# Minibinder variants against a bacterial GAF domain-containing protein

Target, a bacterial GAF domain-containing protein: MKEHEMHYATIIQLTGAISQCKDPEEVAYLTAGGVKNAFKVKGCSIFLIKKGTRELGLTASVGLSDEYLNKGPVAYMQEITEAKDQVPIAIYDVQDDPRIQYPEEAKKEGIASLLGVPIIAGNNVIGALRVYTSEPWEFSIQDITILQAVAQICGMAMDMCRMYKGYKTSIEILKNLKGKAAFVLPDVV

Starting minibinder: MSFSDDDFSSEELLEILKKLLDMLKNIKKEAENSDDDDEDFPKRVKKVLTAAFQVIIVLIRRR

The predicted pose of the binder on its target:
Amino acid sequence: MKEHEMHYATIIQLTGAISQCKDPEEVAYLTAGGVKNAFKVKGCSIFLIKKGTRELGLTASVGLSDEYLNKGPVAYMQEITEAKDQVPIAIYDVQDDPRIQYPEEAKKEGIASLLGVPIIAGNNVIGALRVYTSEPWEFSIQDITILQAVAQICGMAMDMCRMYKGYKTSIEILKNLKGKAAFVLPDVV
Amino acid sequence: MSFSDDDFSSEELLEILKKLLDMLKNIKKEAENSDDDDEDFPKRVKKVLTAAFQVIIVLIRRR
């Protein structure tokens, strides 16, 4: 019995999706599913910062109901991190922590604990990865470090997907020009 | 990667993971700054990601 096995099939799908520059939303969805299954938690959500606001936009979620996901806008946890730096947020008891926006909704959803880590691409925080547990969980430093690494991979992967799509479009335009005109363009990317 | 759980300490695995993440960062930066066609980009990314997730799996199992 592989009691501690991460779902290898999910990891293979995620590495494949990232290396093939699939849609950024698909990368986020596969990451959330992988985290949920690997850590055996209730749910995982990936958010991107809405430009020009202090709100998070939901990009992907696994393990949480539509009712909970649609309860209202999700604010960036600015008041928990008093500086511009984005730091992990560990909440042992969502019913007894004033940082939680929607404690009644969390209660109905069966959420006990929450860990939030920033998603960083390069040197910029672009979003948040949140893990939700059904039982109280004291997140260790190692737990946080592993999830920060996953979030960093996810952030870089979403950026690579956007960059690669731009590159492919440029190549397709150049190939189309070469196919339609007798003039041959220099070998430029 | 087929190595034993006790080939490396958790501290050593975290350092390896940091290096693998730095490799991904450099591959991304090279692609952003190059005019050359990087036909190996998907393969390089996949190789480093596979190693990184293998390290992550071992670290999770030690929890």

All structures and binding effects described here were predicted by computation, not measured.

## Variant 1

Asp35Thr/Ile56His/Arg63Asn was introduced into the starting binder, the initial reference. Asp35, in a loop, had no steady contact, and Ile56, on helix 2, touched target Val150. The terminal Arg63 lay against target Phe39 and Trp137 and formed a salt bridge with Asp143.

Predicted affinity decreased sharply, and no reliable binding mode emerged. Losing the salt bridge and putting a polar ring against valine may both have contributed.

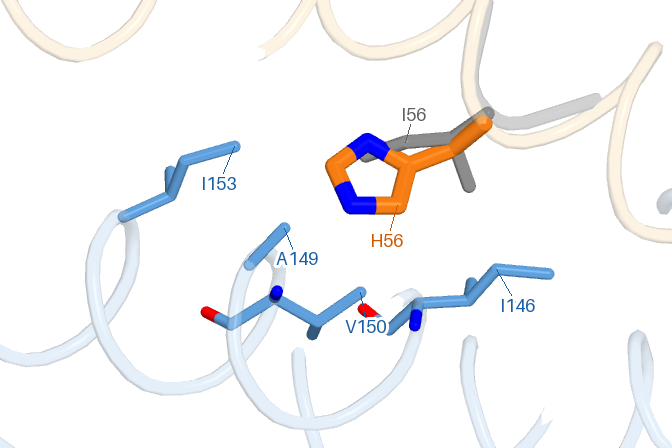
Ile56His, with the variant laid onto the earlier design's pose, near target Ile146, Ala149, Val150 and Ile153 (old side chain gray, new one orange, target residues blue). Dashes in these pictures mark polar contacts in a single prediction; the description keeps to bonds found in a majority of the models.

## Variant 2

Pro42Thr/Leu49Tyr changed helix 2, where Pro42 grazed target Ser19 and Leu49 rested against target Thr15 and Ile18.

The calculation strongly disfavored the pair and could not place the binder confidently. Tyrosine may have been too bulky for the space leucine occupied.

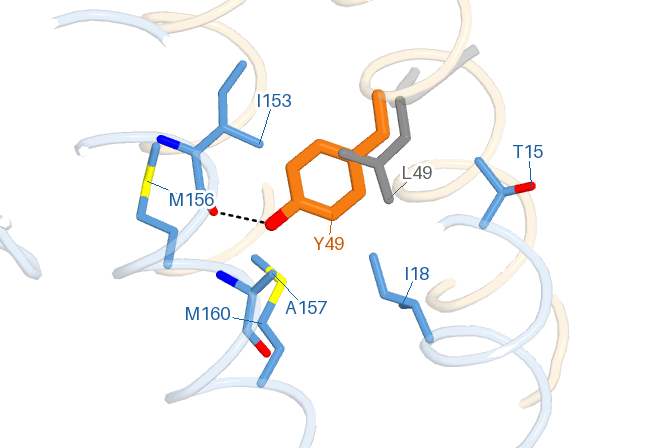
Leu49Tyr among target Thr15, Ile18, Ile153 and Met160.

## Variant 3

Leu14Lys/Leu49Glu replaced a leucine on each helix. Leu14 had touched target Thr145, and Leu49 target Thr15 and Ile18.

Predicted affinity fell steeply, leaving the binder's placement uncertain. Charged groups are costly to remove from water, which probably made them poor substitutes at these packing positions.

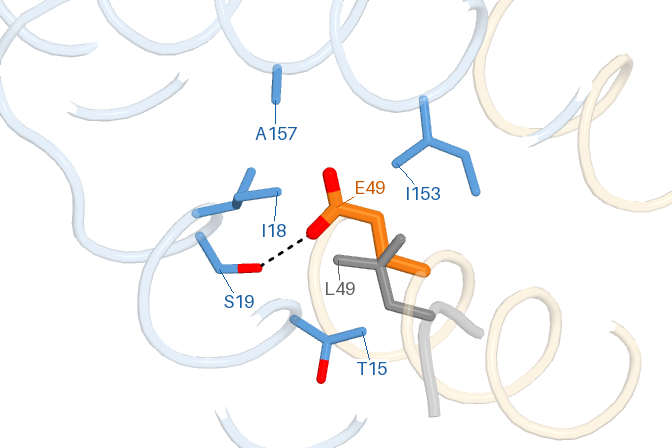
Leu49Glu near target Thr15, Ile18, Ser19 and Ile153.

## Variant 4

In Leu21Phe/Val45Glu/Leu49Glu, the helix 1 change removed a leucine nestled against target Ala149, Gln152 and Ile153. On helix 2, Val45 had met target Ser19 and Met160, and Leu49 target Thr15 and Ile18.

This variant was heavily disfavored by the calculation and gave no dependable complex. Glutamates a turn apart would have made a hydrophobic helix face acidic, a plausible cause.

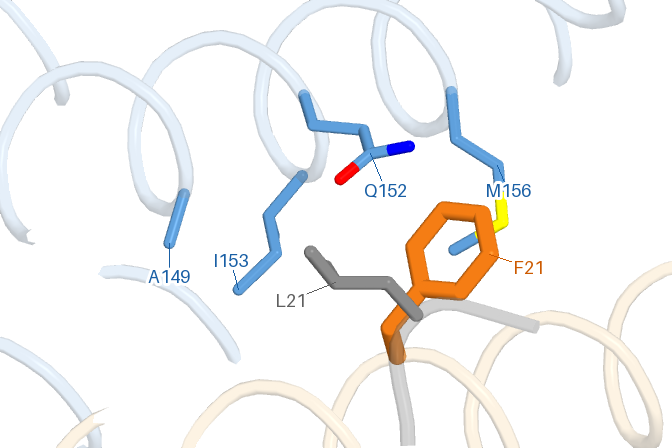
Leu21Phe beside target Ala149, Gln152, Ile153 and Met156.

## Variant 5

Leu21Phe/Arg61Phe altered the contact of Leu21 with target Ala149, Gln152 and Ile153, and that of Arg61, late in helix 2, with target His4.

Predicted affinity decreased, though less than in variant 4, and the binding mode was again unresolved. A rigid ring might have crowded position 21, but the loss of the arginine could also have mattered.

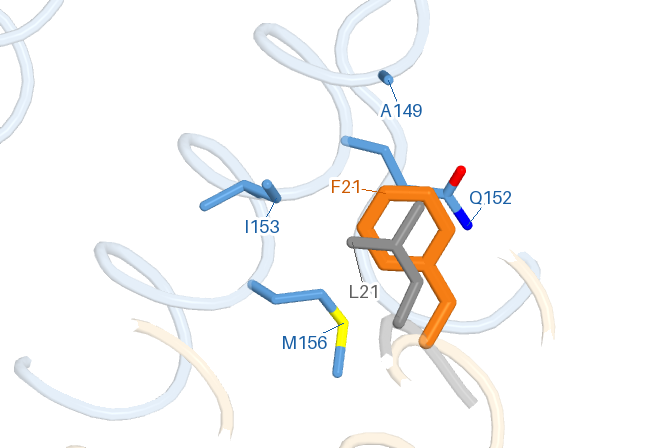
Leu21Phe with target Ala149, Gln152, Ile153 and Met156.

## Variant 6

Glu32Lys/Pro42Glu/Leu49Glu placed new charges on both helices. Glu32 had leaned on target Met163, Pro42 had brushed target Ser19, and Leu49 had covered target Thr15 and Ile18.

A large decrease in predicted affinity followed, without a trustworthy pose. Every variant carrying Glu49 had fared this way, suggesting that a carboxylate beside target Ile18 was costly, although it was never tested alone.

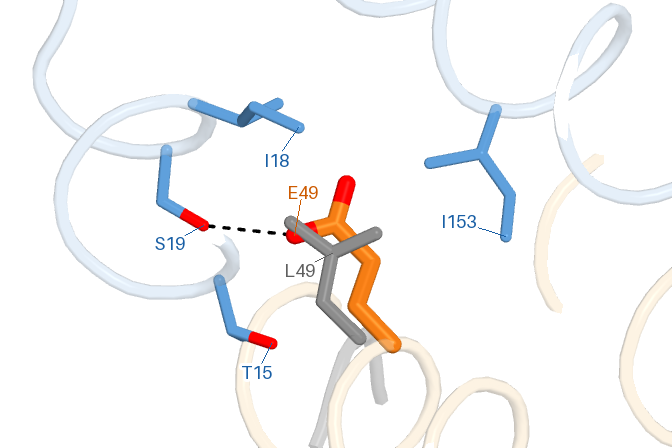
Leu49Glu facing target Thr15, Ile18, Ser19 and Ile153.

## Variant 7

Ala31Ser/Leu59Ala changed Ala31 on helix 1, which touched target Met163, and Leu59 on helix 2, which touched target Ile146.

The calculation disfavored this by a wide margin and found no convincing arrangement of the chains. Both mutations reduced nonpolar surface, probably weakening opposite ends of the interface.

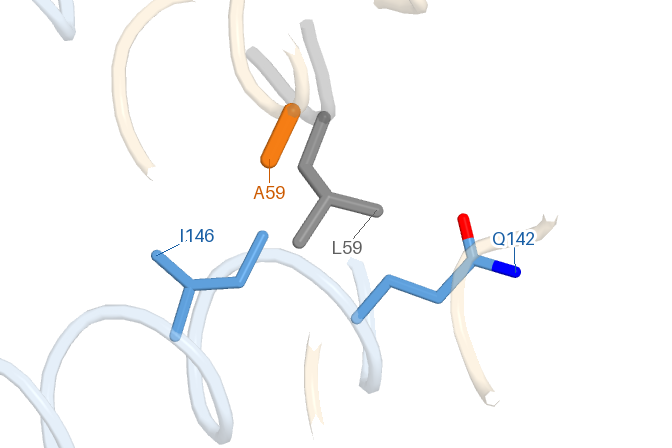
Leu59Ala next to target Gln142 and Ile146.

## Variant 8

Leu21Trp/Lys46Leu/Arg63Lys involved three binding residues. Leu21 had contacted target Ala149, Gln152 and Ile153, Lys46 target Ser19, and Arg63 target Phe39, Trp137 and Asp143.

Predicted affinity dropped markedly, and the complex could not be modelled with confidence. Tryptophan may have overfilled position 21. Lysine kept the charge at position 63 but lacked arginine's flat guanidinium group, which suits both aromatic rings and carboxylates.

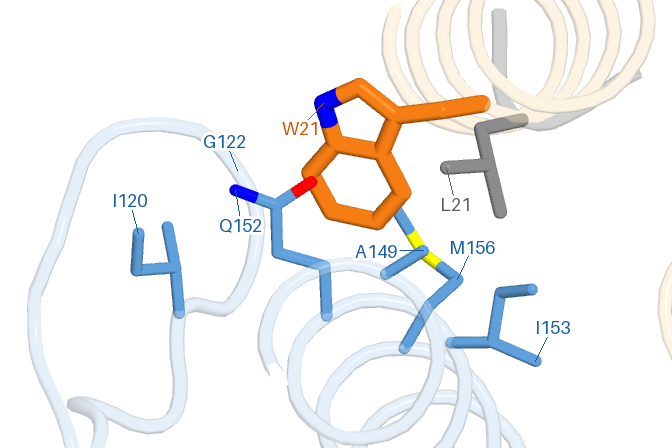
Leu21Trp near target Ile120, Ala149, Gln152, Ile153 and Met156.

## Variant 9

Ser10Glu/Leu21Gln/Phe41Leu replaced Ser10, which skimmed target Gln142, Leu21, which met target Ala149, Gln152 and Ile153, and Phe41, which lay on target Met160 and Met163.

The combination was strongly disfavored by the calculation, with no settled pose. A polar amide at position 21 and a smaller side chain at 41 may each have weakened hydrophobic packing.

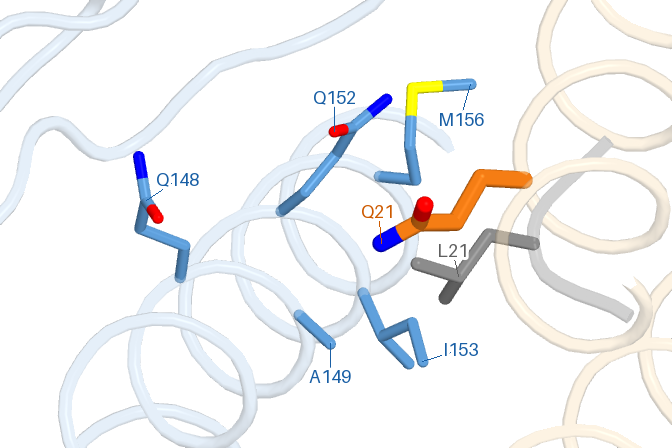
Leu21Gln beside target Ala149, Gln152, Ile153 and Met156.

## Variant 10

Leu14Phe/Val45Phe put an aromatic ring on each helix. Leu14 had touched target Thr145, and Val45 target Ser19 and Met160.

Predicted affinity increased, and this variant became the reference. Phe14 spread across target Gln142, Thr145 and Ile146, while Phe45 met target Ile18 and Met160. Binder Leu49 also gained target Ile153, although Phe53 lost target Thr15. The rings probably filled space left open by smaller side chains, but their separate contributions were unknown.

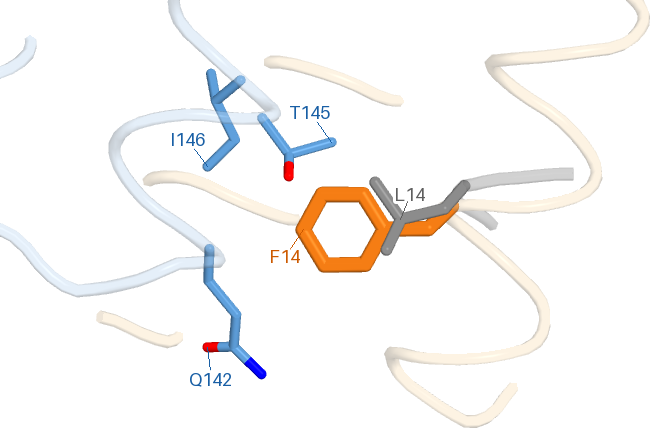
Leu14Phe with target Gln142, Thr145 and Ile146.

## Variant 11

Leu24Tyr/Leu59Met/Arg63Lys was built on variant 10. Leu24, on helix 1, had contacted target Met156, and Leu59 target Ile146. Arg63 had touched target Phe39 and Trp137 while pairing with Asp143.

Predicted affinity decreased greatly, and no pose was reliable. Tyrosine may have crowded target Met156. Arg63Lys had also appeared in variant 8, hinting that charge alone was insufficient there.

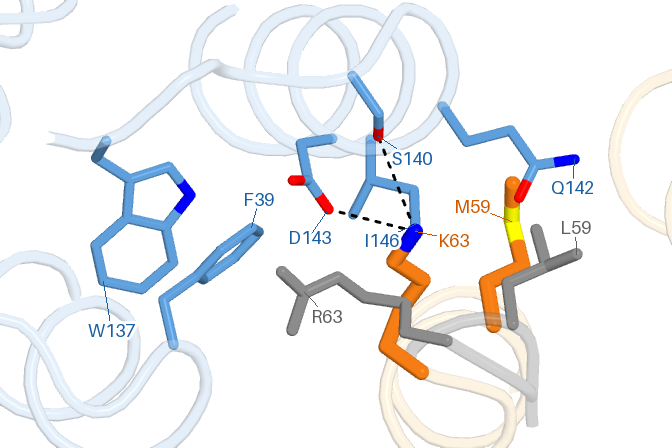
Arg63Lys and Leu59Met near target Phe39, Trp137, Asp143 and Ile146.

## Variant 12

Lys28Leu/Leu59Val changed Lys28 on helix 1, which ran along target Met156 and Met160 and formed a salt bridge with Asp159, together with Leu59, next to target Ile146.

The calculation disfavored the pair. Leu28 touched target Met156, Met160 and Met163 but could not pair with Asp159, while Val59 still reached target Ile146. The missing salt bridge was a likely cause, though valine's lower helix propensity may have added to it.

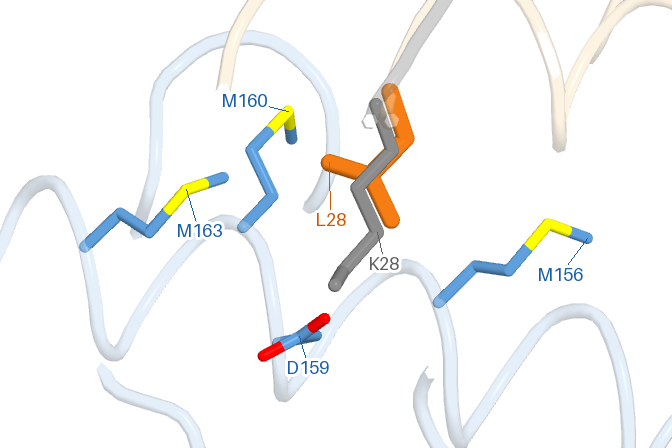
Lys28Leu among target Met156, Asp159, Met160 and Met163.

## Variant 13

Leu24Met/Ala31Phe/Pro42Phe came next. In the reference, Leu24 touched target Met156, Ala31 had no persistent contact, and Pro42 only grazed target Ser19.

The variant was favored by the calculation and replaced the reference. Met24 reached target Ile153 as well as Met156, Phe31 met target Met163, and Phe42 lay against target Met160 and Tyr164. Binder Phe45 gained target Met156 and Ala157, while Phe41 lost target Met160. Flexible methionines mould well around aromatic rings, so fuller coverage of this patch probably helped.

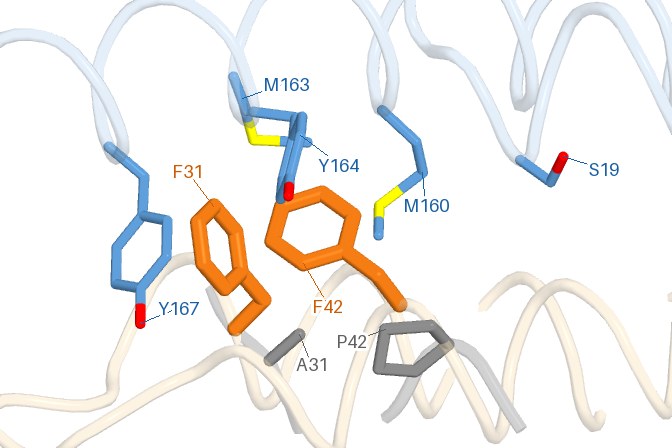
Pro42Phe and Ala31Phe with target Ser19, Met160, Met163 and Tyr164.

## Variant 14

Ser10Thr/Phe53Trp was made on variant 13. Ser10 had no steady partner, and Phe53, on helix 2, sat against target Ile11, Leu14 and Ile153.

Predicted affinity was essentially unchanged, so the reference stayed. Thr10 brushed target Gln142. Trp53 kept target Ile11 and exchanged Leu14 and Ile153 for Val150, apparently trading one hydrophobic fit for a comparable one.

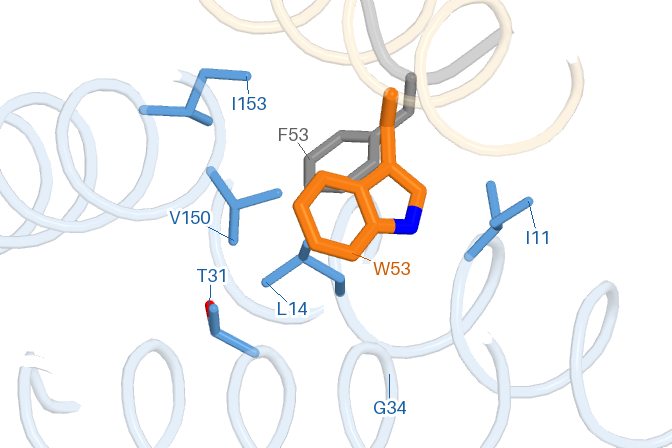
Phe53Trp near target Ile11, Leu14, Val150 and Ile153.

## Variant 15

Lys28Thr/Phe42Met/Phe45Asn altered residues surrounding target Met160, which all three touched. Lys28 also met target Met156 and Met163 and paired with Asp159. Phe42 reached target Tyr164, and Phe45 target Met156 and Ala157.

The calculation strongly disfavored the changes. Thr28 only skimmed target Met160 and Met163, Met42 shifted to target Cys21, and Asn45 kept just Met160. Binder Phe41 regained target Met160, but this apparently could not offset the lost salt bridge and aromatic packing.

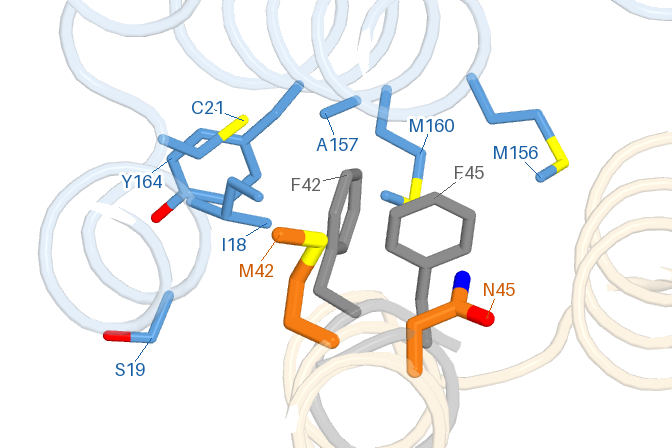
Phe42Met and Phe45Asn near target Cys21, Met156, Ala157, Met160 and Tyr164.

## Variant 16

Asp38Leu/Lys46Val removed two charges from helix 2. Asp38 had rested against target Tyr167, and Lys46 against target Ser19.

Predicted affinity increased, making this the new reference. Both replacements kept the same partners. Elsewhere in the binder, Phe31 gained target Tyr164, Phe42 target Cys161, and Thr50 target Thr15. Leucine probably suited the tyrosine ring better than a carboxylate, and compact valine may have let the helix settle closer.

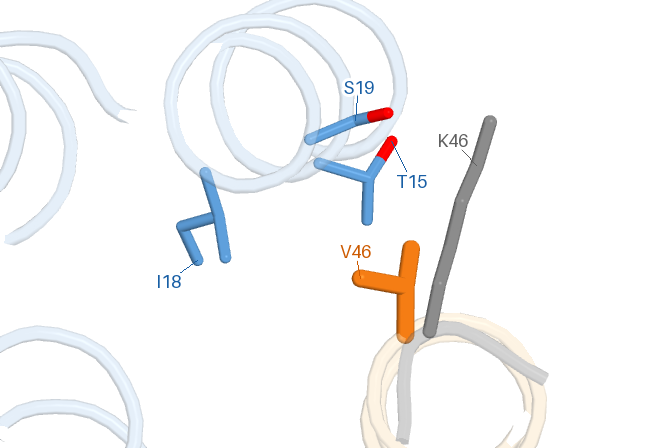
Lys46Val beside target Thr15, Ile18 and Ser19.

## Variant 17

Lys25Gln/Ile60Ala was applied to variant 16. Lys25, on helix 1, lightly touched target Gln152 and Met156, while Ile60, on helix 2, contacted target Ala38, Phe39 and Ile146.

The calculation showed no clear preference, and the reference was retained. Ala60 kept only target Ala38, and binder Ile57 lost target Tyr8. However, Gln25 settled against target Met156, binder Ile56 reached target Ala149, and Arg63 hydrogen-bonded to the backbone of target Phe39. These gains may have balanced the losses.

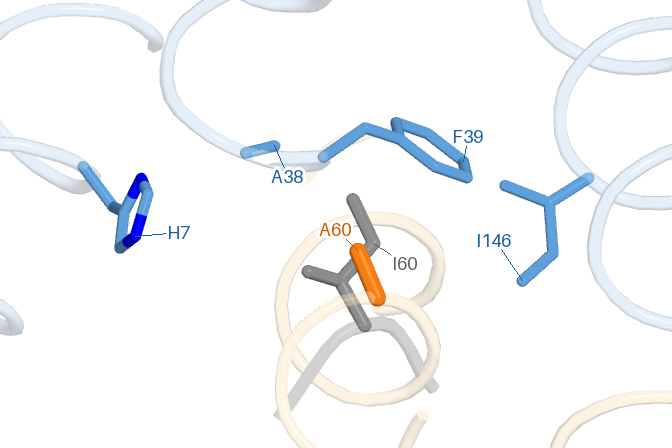
Ile60Ala near target His7, Ala38, Phe39 and Ile146.

## Variant 18

Met24Leu/Phe45Val/Leu49Phe restored two starting residues and enlarged another. Met24 had touched target Ile153 and Met156, Phe45 target Met156, Ala157 and Met160, and Leu49 target Ile18 and Ile153.

Predicted affinity decreased substantially. Leu24 kept only target Met156, and Val45 only Met160. Phe49 retained the leucine's partners and extended into the patch Phe45 had covered, yet binder Lys28 lost packing against target Met156 and Asp159, and Phe31 against Met160. The relocated ring may have pushed helix 1 away, so broader contact at one position did not mean a better overall fit.

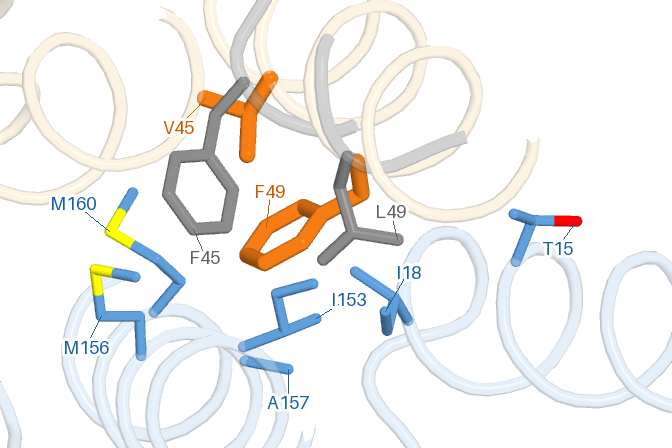
Leu49Phe and Phe45Val among target Ile18, Ile153, Met156, Ala157 and Met160.

## Final design and target preferences

Variant 16 was the best overall, with a confidently modelled interface and far higher predicted affinity than the start. It carried Leu14Phe/Leu24Met/Ala31Phe/Asp38Leu/Pro42Phe/Val45Phe/Lys46Val.

Final sequence: MSFSDDDFSSEELFEILKKLLDMMKNIKKEFENSDDDLEDFFKRFVKVLTAAFQVIIVLIRRR

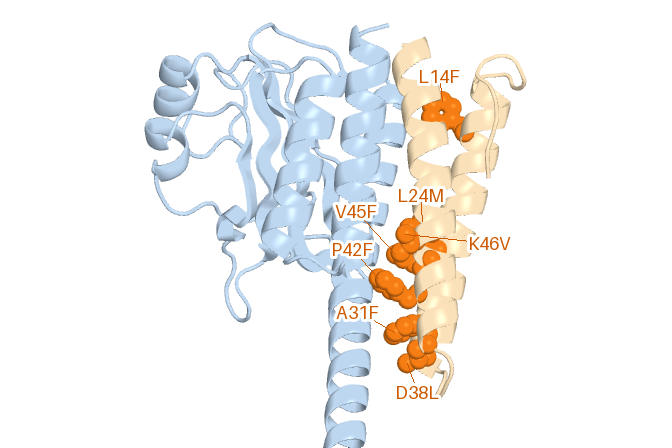
The whole final complex, with the target pale blue, the binder pale orange and side chains that differ from the start as orange spheres.

Because mutations always came in groups, preferences at single positions remained inferences. The predictions favored broad hydrophobic coverage of the target helix running from Gln142 to Tyr167. That meant phenylalanines at binder positions 31, 42 and 45 around target Met160, Phe14 near target Ile146, flexible Met24 against target Ile153 and Met156, and nonpolar Leu38 and Val46 by target Tyr167 and Ser19. Binder position 53 accepted either aromatic residue tried, and position 60 tolerated alanine alongside Lys25Gln.

The calculations also favored keeping binder Leu21, Leu49 and Leu59, along with the salt bridges from Lys28 to target Asp159 and from Arg63 to target Asp143. Every variant that replaced one of these was disfavored. The changes to avoid, according to the predictions, were charged or polar side chains at binder positions 14, 21, 45 and 49, and aromatic rings at 21, 24 and 49, where the target seemed to leave little room.